# Changes to a minibinder against a bacterial DUF4143 protein

The target is a bacterial DUF4143 domain-containing protein.

Target sequence: MFDLGVINALCRRLEAEPVRGTNLYGRLFERFIILEIYRLNRYSEKDWPMFYWRTSQGAEVDIVLETRREILGVEIKSKGQIRPSDLRGLYSFLGDYKGSRGICITTSDRPYEVNGIECLPWQEFFQKFFP

Starting binder sequence: PELEPFTVADLMELMLEAFEEAIEATIDVLDEKDSKKDDDDDEDRERLRVHEKIFAAVLELAARVMDALSDEDDDPDEFIAIIDRFFRRFERLR

All structures and binding outcomes here are predictions from a modeled interface, not measurements.

## L3F, A57V and A68G

The first variant places an aromatic ring in the binder's strand (L3F), enlarges one alanine of helix 2 (A57V) and trims another (A68G). The starting design cannot be placed reliably on the target, so the old residues have no assignable contacts. Predicted affinity falls. The variant also lacks a dependable placement, which leaves the cause unclear.

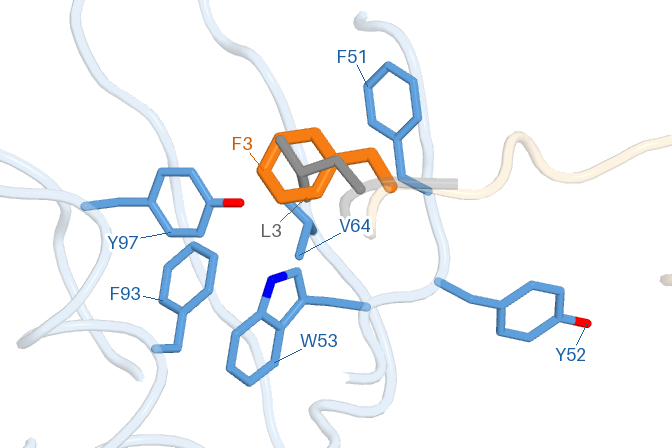
Binder change L3F with target F51, W53, V64 and Y97, showing the old side chain in gray, the new in orange and target residues in blue. These views use one predicted model apiece and draw its polar contacts as dashes; the text counts only contacts that most of the models share.

## L3V, E21D and E60A

Again from the start, three binder side chains with unknown partners are shortened: L3V in the strand, E21D in helix 1 and E60A in helix 2. This variant is predicted to bind worse, and no trustworthy complex emerges to explain why.

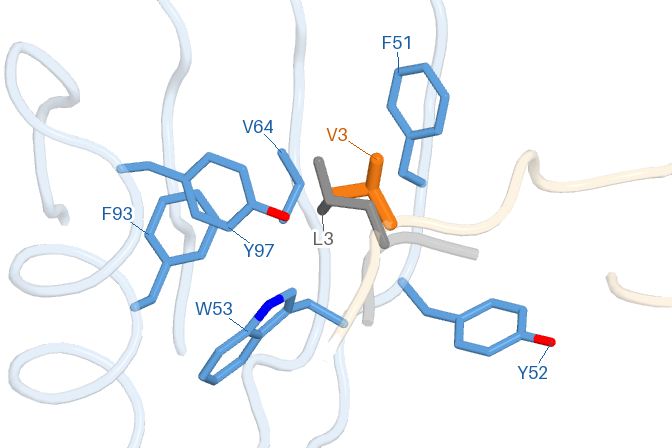
Binder change L3V with target F51, W53, V64 and Y97.

## E4Q, L11Q, E21R and R64K

In the still unplaced binder, E4Q neutralizes a strand residue, L11Q and E21R add polarity and reverse a charge in helix 1, and R64K conserves a charge in helix 2. Computed binding goes down, with no contacts to interpret. The starting sequence remains the working design.

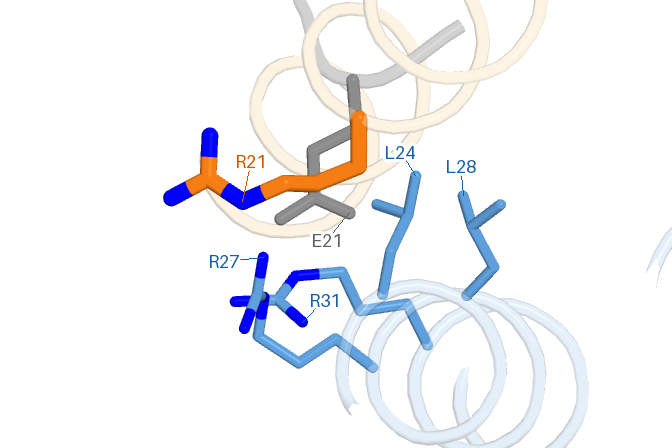
Binder change E21R with target L24, R27, L28 and R31.

## E2Q, L14E and E17D

E2Q removes a charge near the binder's amino terminus, while in helix 1 L14E adds an acid and E17D shortens one. None of the old residues has a defined partner. The variant is predicted to bind better and becomes the working design.

A credible complex now appears. Binder Q2 forms a backbone hydrogen bond with target R54 and rests against T55. Binder E14 forms a salt bridge with target R31, whereas D17 finds no lasting partner. Either new interaction may help, but their effects cannot be separated.

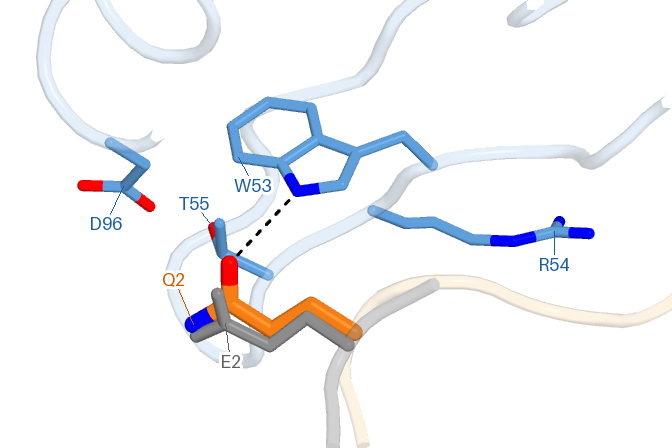
Binder change E2Q with target W53, R54 and T55.

## V65I, S70F and D73N

V65I enlarges a helix 2 residue lying against target L35, and S70F one that grazes target R42. D73N neutralizes a loop residue with no stable contact. Predicted affinity falls sharply, and the model can no longer place the binder. Crowding along helix 2 is one possible cause.

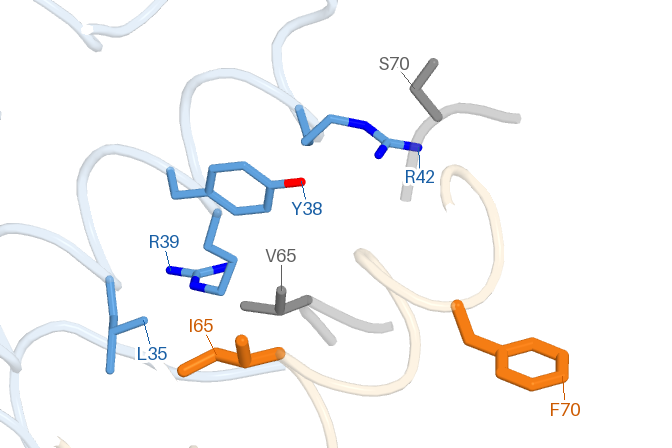
Binder changes V65I and S70F with target L35, Y38, R39 and R42.

## Q2I, E4W and M15N

Q2I and E4W alter residues whose backbones pair with target R54 and Y52, respectively; binder E4 also forms a salt bridge with R54. M15N replaces a helix 1 methionine nestled among target L28, R31 and F32. By the model, this variant is far less likely to bind, and its placement becomes uncertain. Losing the charge pair or putting an amide against a largely nonpolar patch could be responsible.

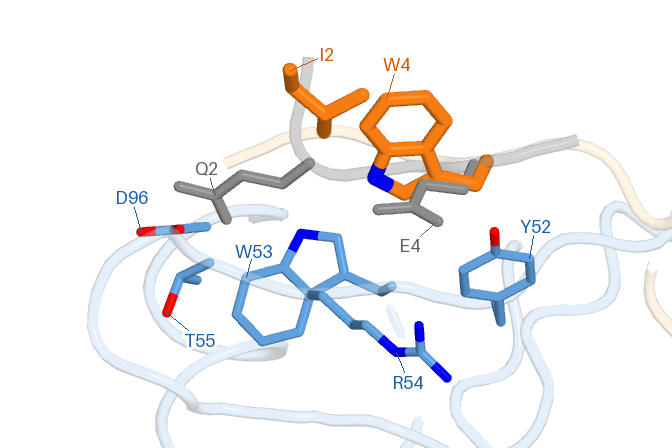
Binder changes E4W and Q2I with target Y52, W53, R54 and T55.

## L3K, L11K, V58E and L69R

Four hydrophobic binder residues acquire charges. L3K affects the strand contact with target F51, W53, V64 and Y97, and L11K the helix 1 contact with target R31, I34 and L35. In helix 2, V58E replaces an unengaged valine and L69R a leucine brushing target Y38 and R42. Computed binding goes down steeply. No reliable complex remains, plausibly because burying charge against nonpolar surfaces is costly.

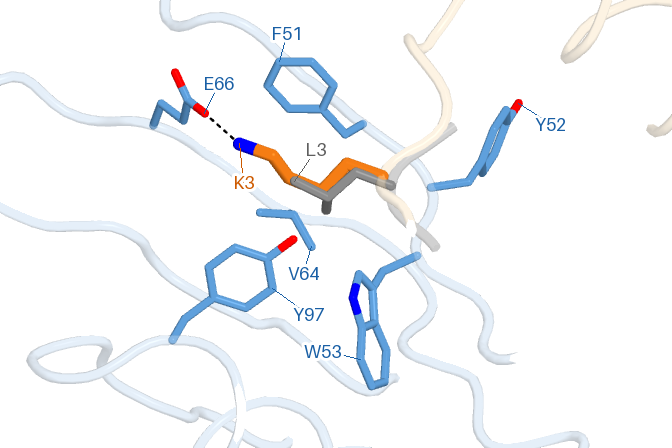
Binder change L3K with target F51, W53, V64 and Y97.

## Q2N, A22V and A57L

Q2N shortens the binder residue beside target R54 and T55. A22V enlarges a helix 1 alanine just reaching target L24, and A57L a helix 2 alanine without a regular partner. The result is predicted to bind worse.

Binder N2 keeps the backbone bond, V22 meets target L24, and L57 skims target L10 and R13. However, the binder shifts and its F19 leaves target L28, suggesting that the added bulk disturbs the fit.

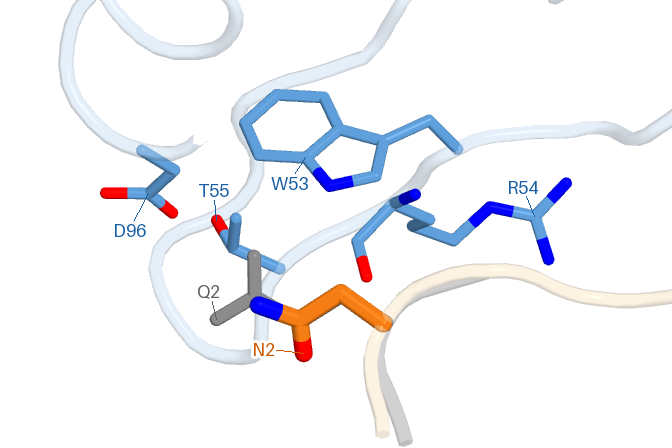
Binder change Q2N with target W53, R54 and T55.

## L3P, V8I, E14M and L61R

L3P replaces the strand leucine lying among target F51, W53, V64 and Y97. In the helices, V8I alters a contact with target Y38, E14M removes the acid paired with target R31, and L61R puts a charge at the contact with target F32. Predicted affinity falls, and the binder has no convincing position. Proline may distort the strand, and arginine may suit the aromatic surface poorly.

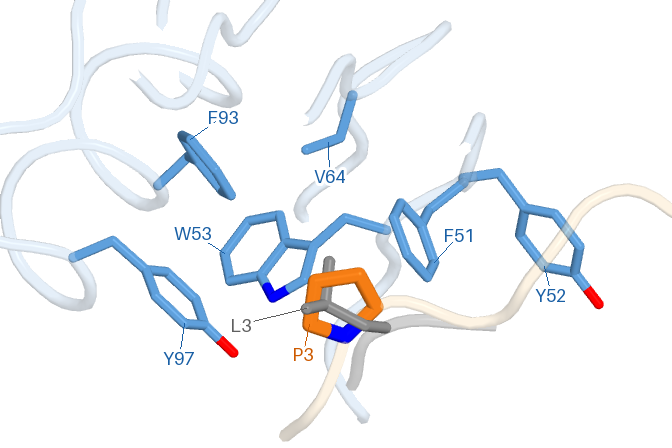
Binder change L3P with target F51, W53, V64 and Y97.

## E14I, D17G and D28I

E14I, D17G and D28I remove three acids from the binder's helix 1. Only E14 has a consistent partner, target R31. Computed binding goes up greatly, making this the working design.

Binder I14 lies against target R31, I34 and L35, G17 lightly meets R31, and I28 reaches target R20. The binder repositions, with its P5 now against target F51 and its L11 taking over target Y38 from binder F6 and V8. Nonpolar packing may be worth more than the lost salt bridge, although no single change can be credited.

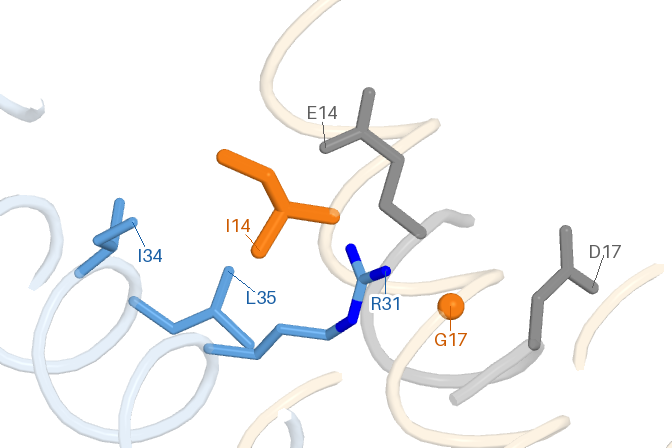
Binder changes E14I and D17G with target R31, I34 and L35.

## Q2Y, R47D, I54V and L61W

Q2Y replaces a glutamine now hydrogen-bonded to target W53. In helix 2, R47D reverses a charge near target R13 and E17, I54V trims a contact with target L10, and L61W enlarges one with target F2, F32 and L35. The variant is predicted to bind far worse.

Binder D47 pairs with target R13 instead of E17, Y2 lacks the bond to target W53, and W61 misses target F2. Binder H51 also loses its hydrogen bond to target Y25. Such losses apparently outweigh new contacts along helix 1.

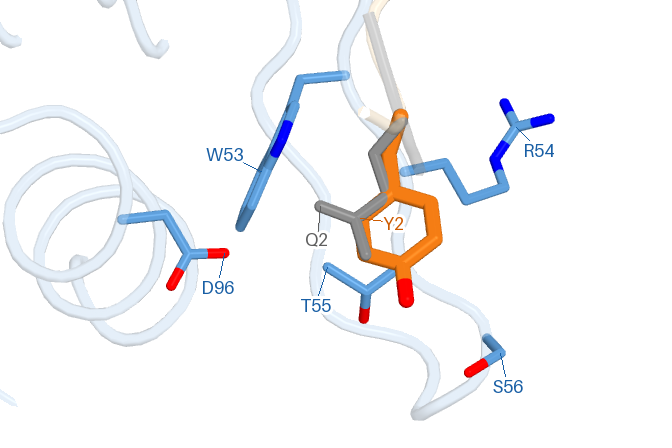
Binder change Q2Y with target W53, R54 and T55.

## E21D, F87Y and E91P

E21D shortens the helix 1 acid that bridges target R27 and R31, while F87Y and E91P alter helix 3 residues without persistent target contacts. The model finds this variant less likely to bind. Binder D21 retains both salt bridges, but E72 loses its own with target R42. The cause may be indirect, perhaps proline disturbing helix 3.

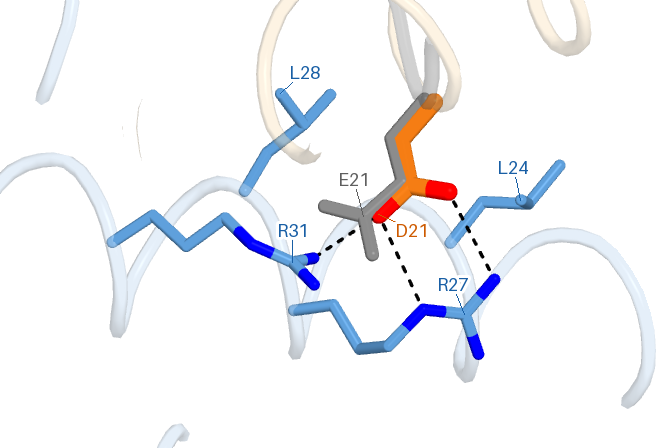
Binder change E21D with target L24, R27, L28 and R31.

## F6Y, A57G, V58L and E60L

F6Y adds a hydroxyl to a binder loop residue set among target I34, M50, F51, Y52 and I63. In helix 2, A57G alters a contact with target V6 and F32, V58L one with F32, and E60L one with target F2. Predicted affinity rises, and all four changes enter the working design.

Binder Y6 keeps most of the ring's contacts and hydrogen-bonds to the backbone of target D62. Binder L58 extends to target L28, L60 offers target F2 a nonpolar neighbor, and G57 retains only faint contact. The new bond and better hydrophobic matching may both contribute.

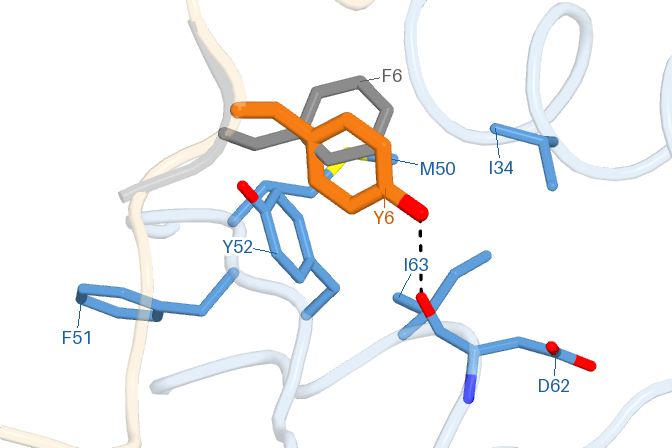
Binder change F6Y with target I34, M50, F51, Y52 and D62.

## Q2H, E4G and F87Y

Q2H and E4G alter the binder residues paired through their backbones with target R54 and Y52, and F87Y again changes an unengaged helix 3 site. Computed binding is essentially unchanged, so the working design stays. Both backbone bonds survive; binder H2 adds contacts with target W53 and T55, while G4 loses the packing against Y52. These effects may cancel, or the backbone pairing may matter most.

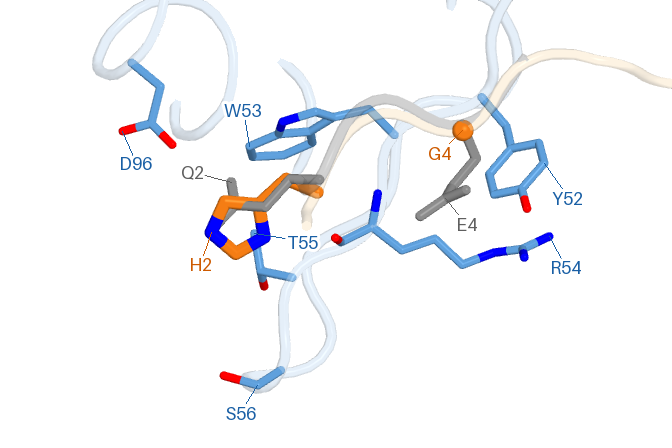
Binder changes Q2H and E4G with target Y52, W53, R54 and T55.

## E4F, E43D and L58M

E4F replaces the strand glutamate resting on target Y52. In helix 2, E43D shortens an acid with no settled partner, and L58M replaces the leucine spanning target L28 and F32. Predicted affinity falls. Binder F4 adds no new partner, M58 loses target L28, and binder E21 and E24 replace I28 against target L24. Poorer hydrophobic packing is a possible explanation.

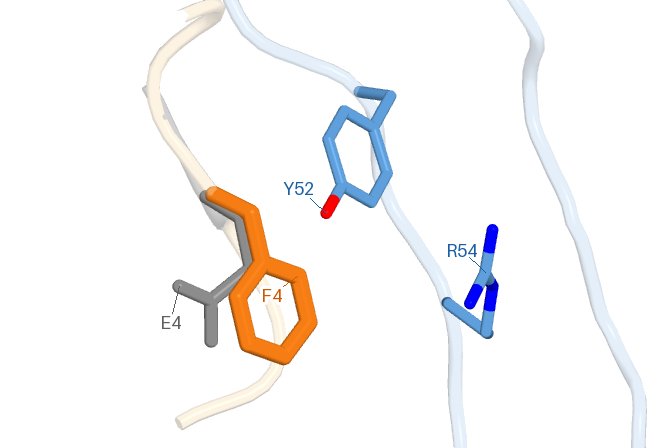
Binder change E4F with target Y52 and R54.

## Y6L, L11Y and K53Q

Y6L removes the binder tyrosine bonded to target D62, and L11Y enlarges the helix 1 contact with target Y38. K53Q neutralizes a helix 2 residue grazing target G5, V6 and A9. This variant is predicted to bind far worse.

Binder L6 loses target I34, Y52 and D62, and I14 loses its backbone hydrogen bond to target R31. The added reach of binder Y11 to target M50 seemingly cannot compensate.

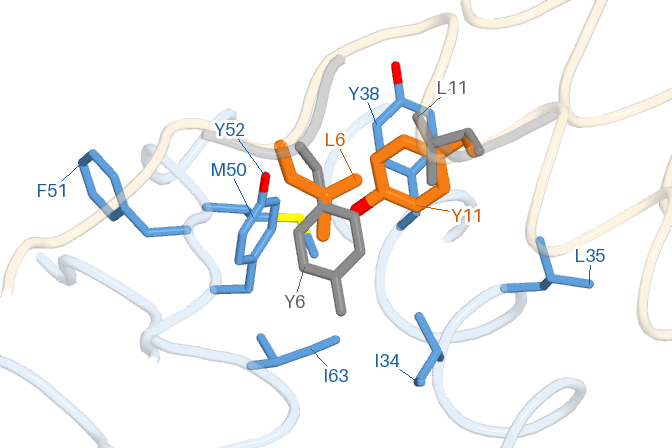
Binder changes Y6L and L11Y with target I34, Y38, M50 and Y52.

## What the target favors

The best design overall carries E2Q, F6Y, L14I, E17G, D28I, A57G, V58L and E60L, and is predicted to bind far better than the start.

Final binder sequence: PQLEPYTVADLMEIMLGAFEEAIEATIIVLDEKDSKKDDDDDEDRERLRVHEKIFAGLLLLAARVMDALSDEDDDPDEFIAIIDRFFRRFERLR

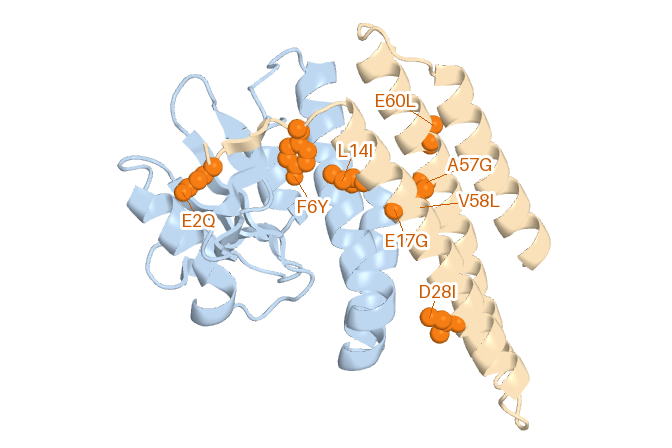
The final complex, with the target in pale blue, the binder in pale orange and side chains that differ from the start as orange spheres.

The predictions favor a binder whose positions 2, 4 and 6 pair through the backbone with target R54, Y52 and M50. Side chains at 2 and 4 allow some variation. Leucine suits position 3, among target F51, W53, V64 and Y97, and tyrosine at 6 supplies both ring packing and a hydrogen bond.

Along the helices, the model favors medium-sized nonpolar side chains at binder positions 11, 14, 15, 28, 54, 58, 60, 61 and 65, covering target F2, L10, L24, L28, F32, L35 and Y38. Acids at binder positions 21, 32 and 71 meet target R27, R20 and R42, and binder H51 hydrogen-bonds to target Y25.

Because the changes come in groups, each preference is an inference. With that caution, the predictions argue against charges at binder positions 3, 11 and 61, new prolines in the strand or helix 3, large rings at 11, 61 or 70, and loss of the ring at 6.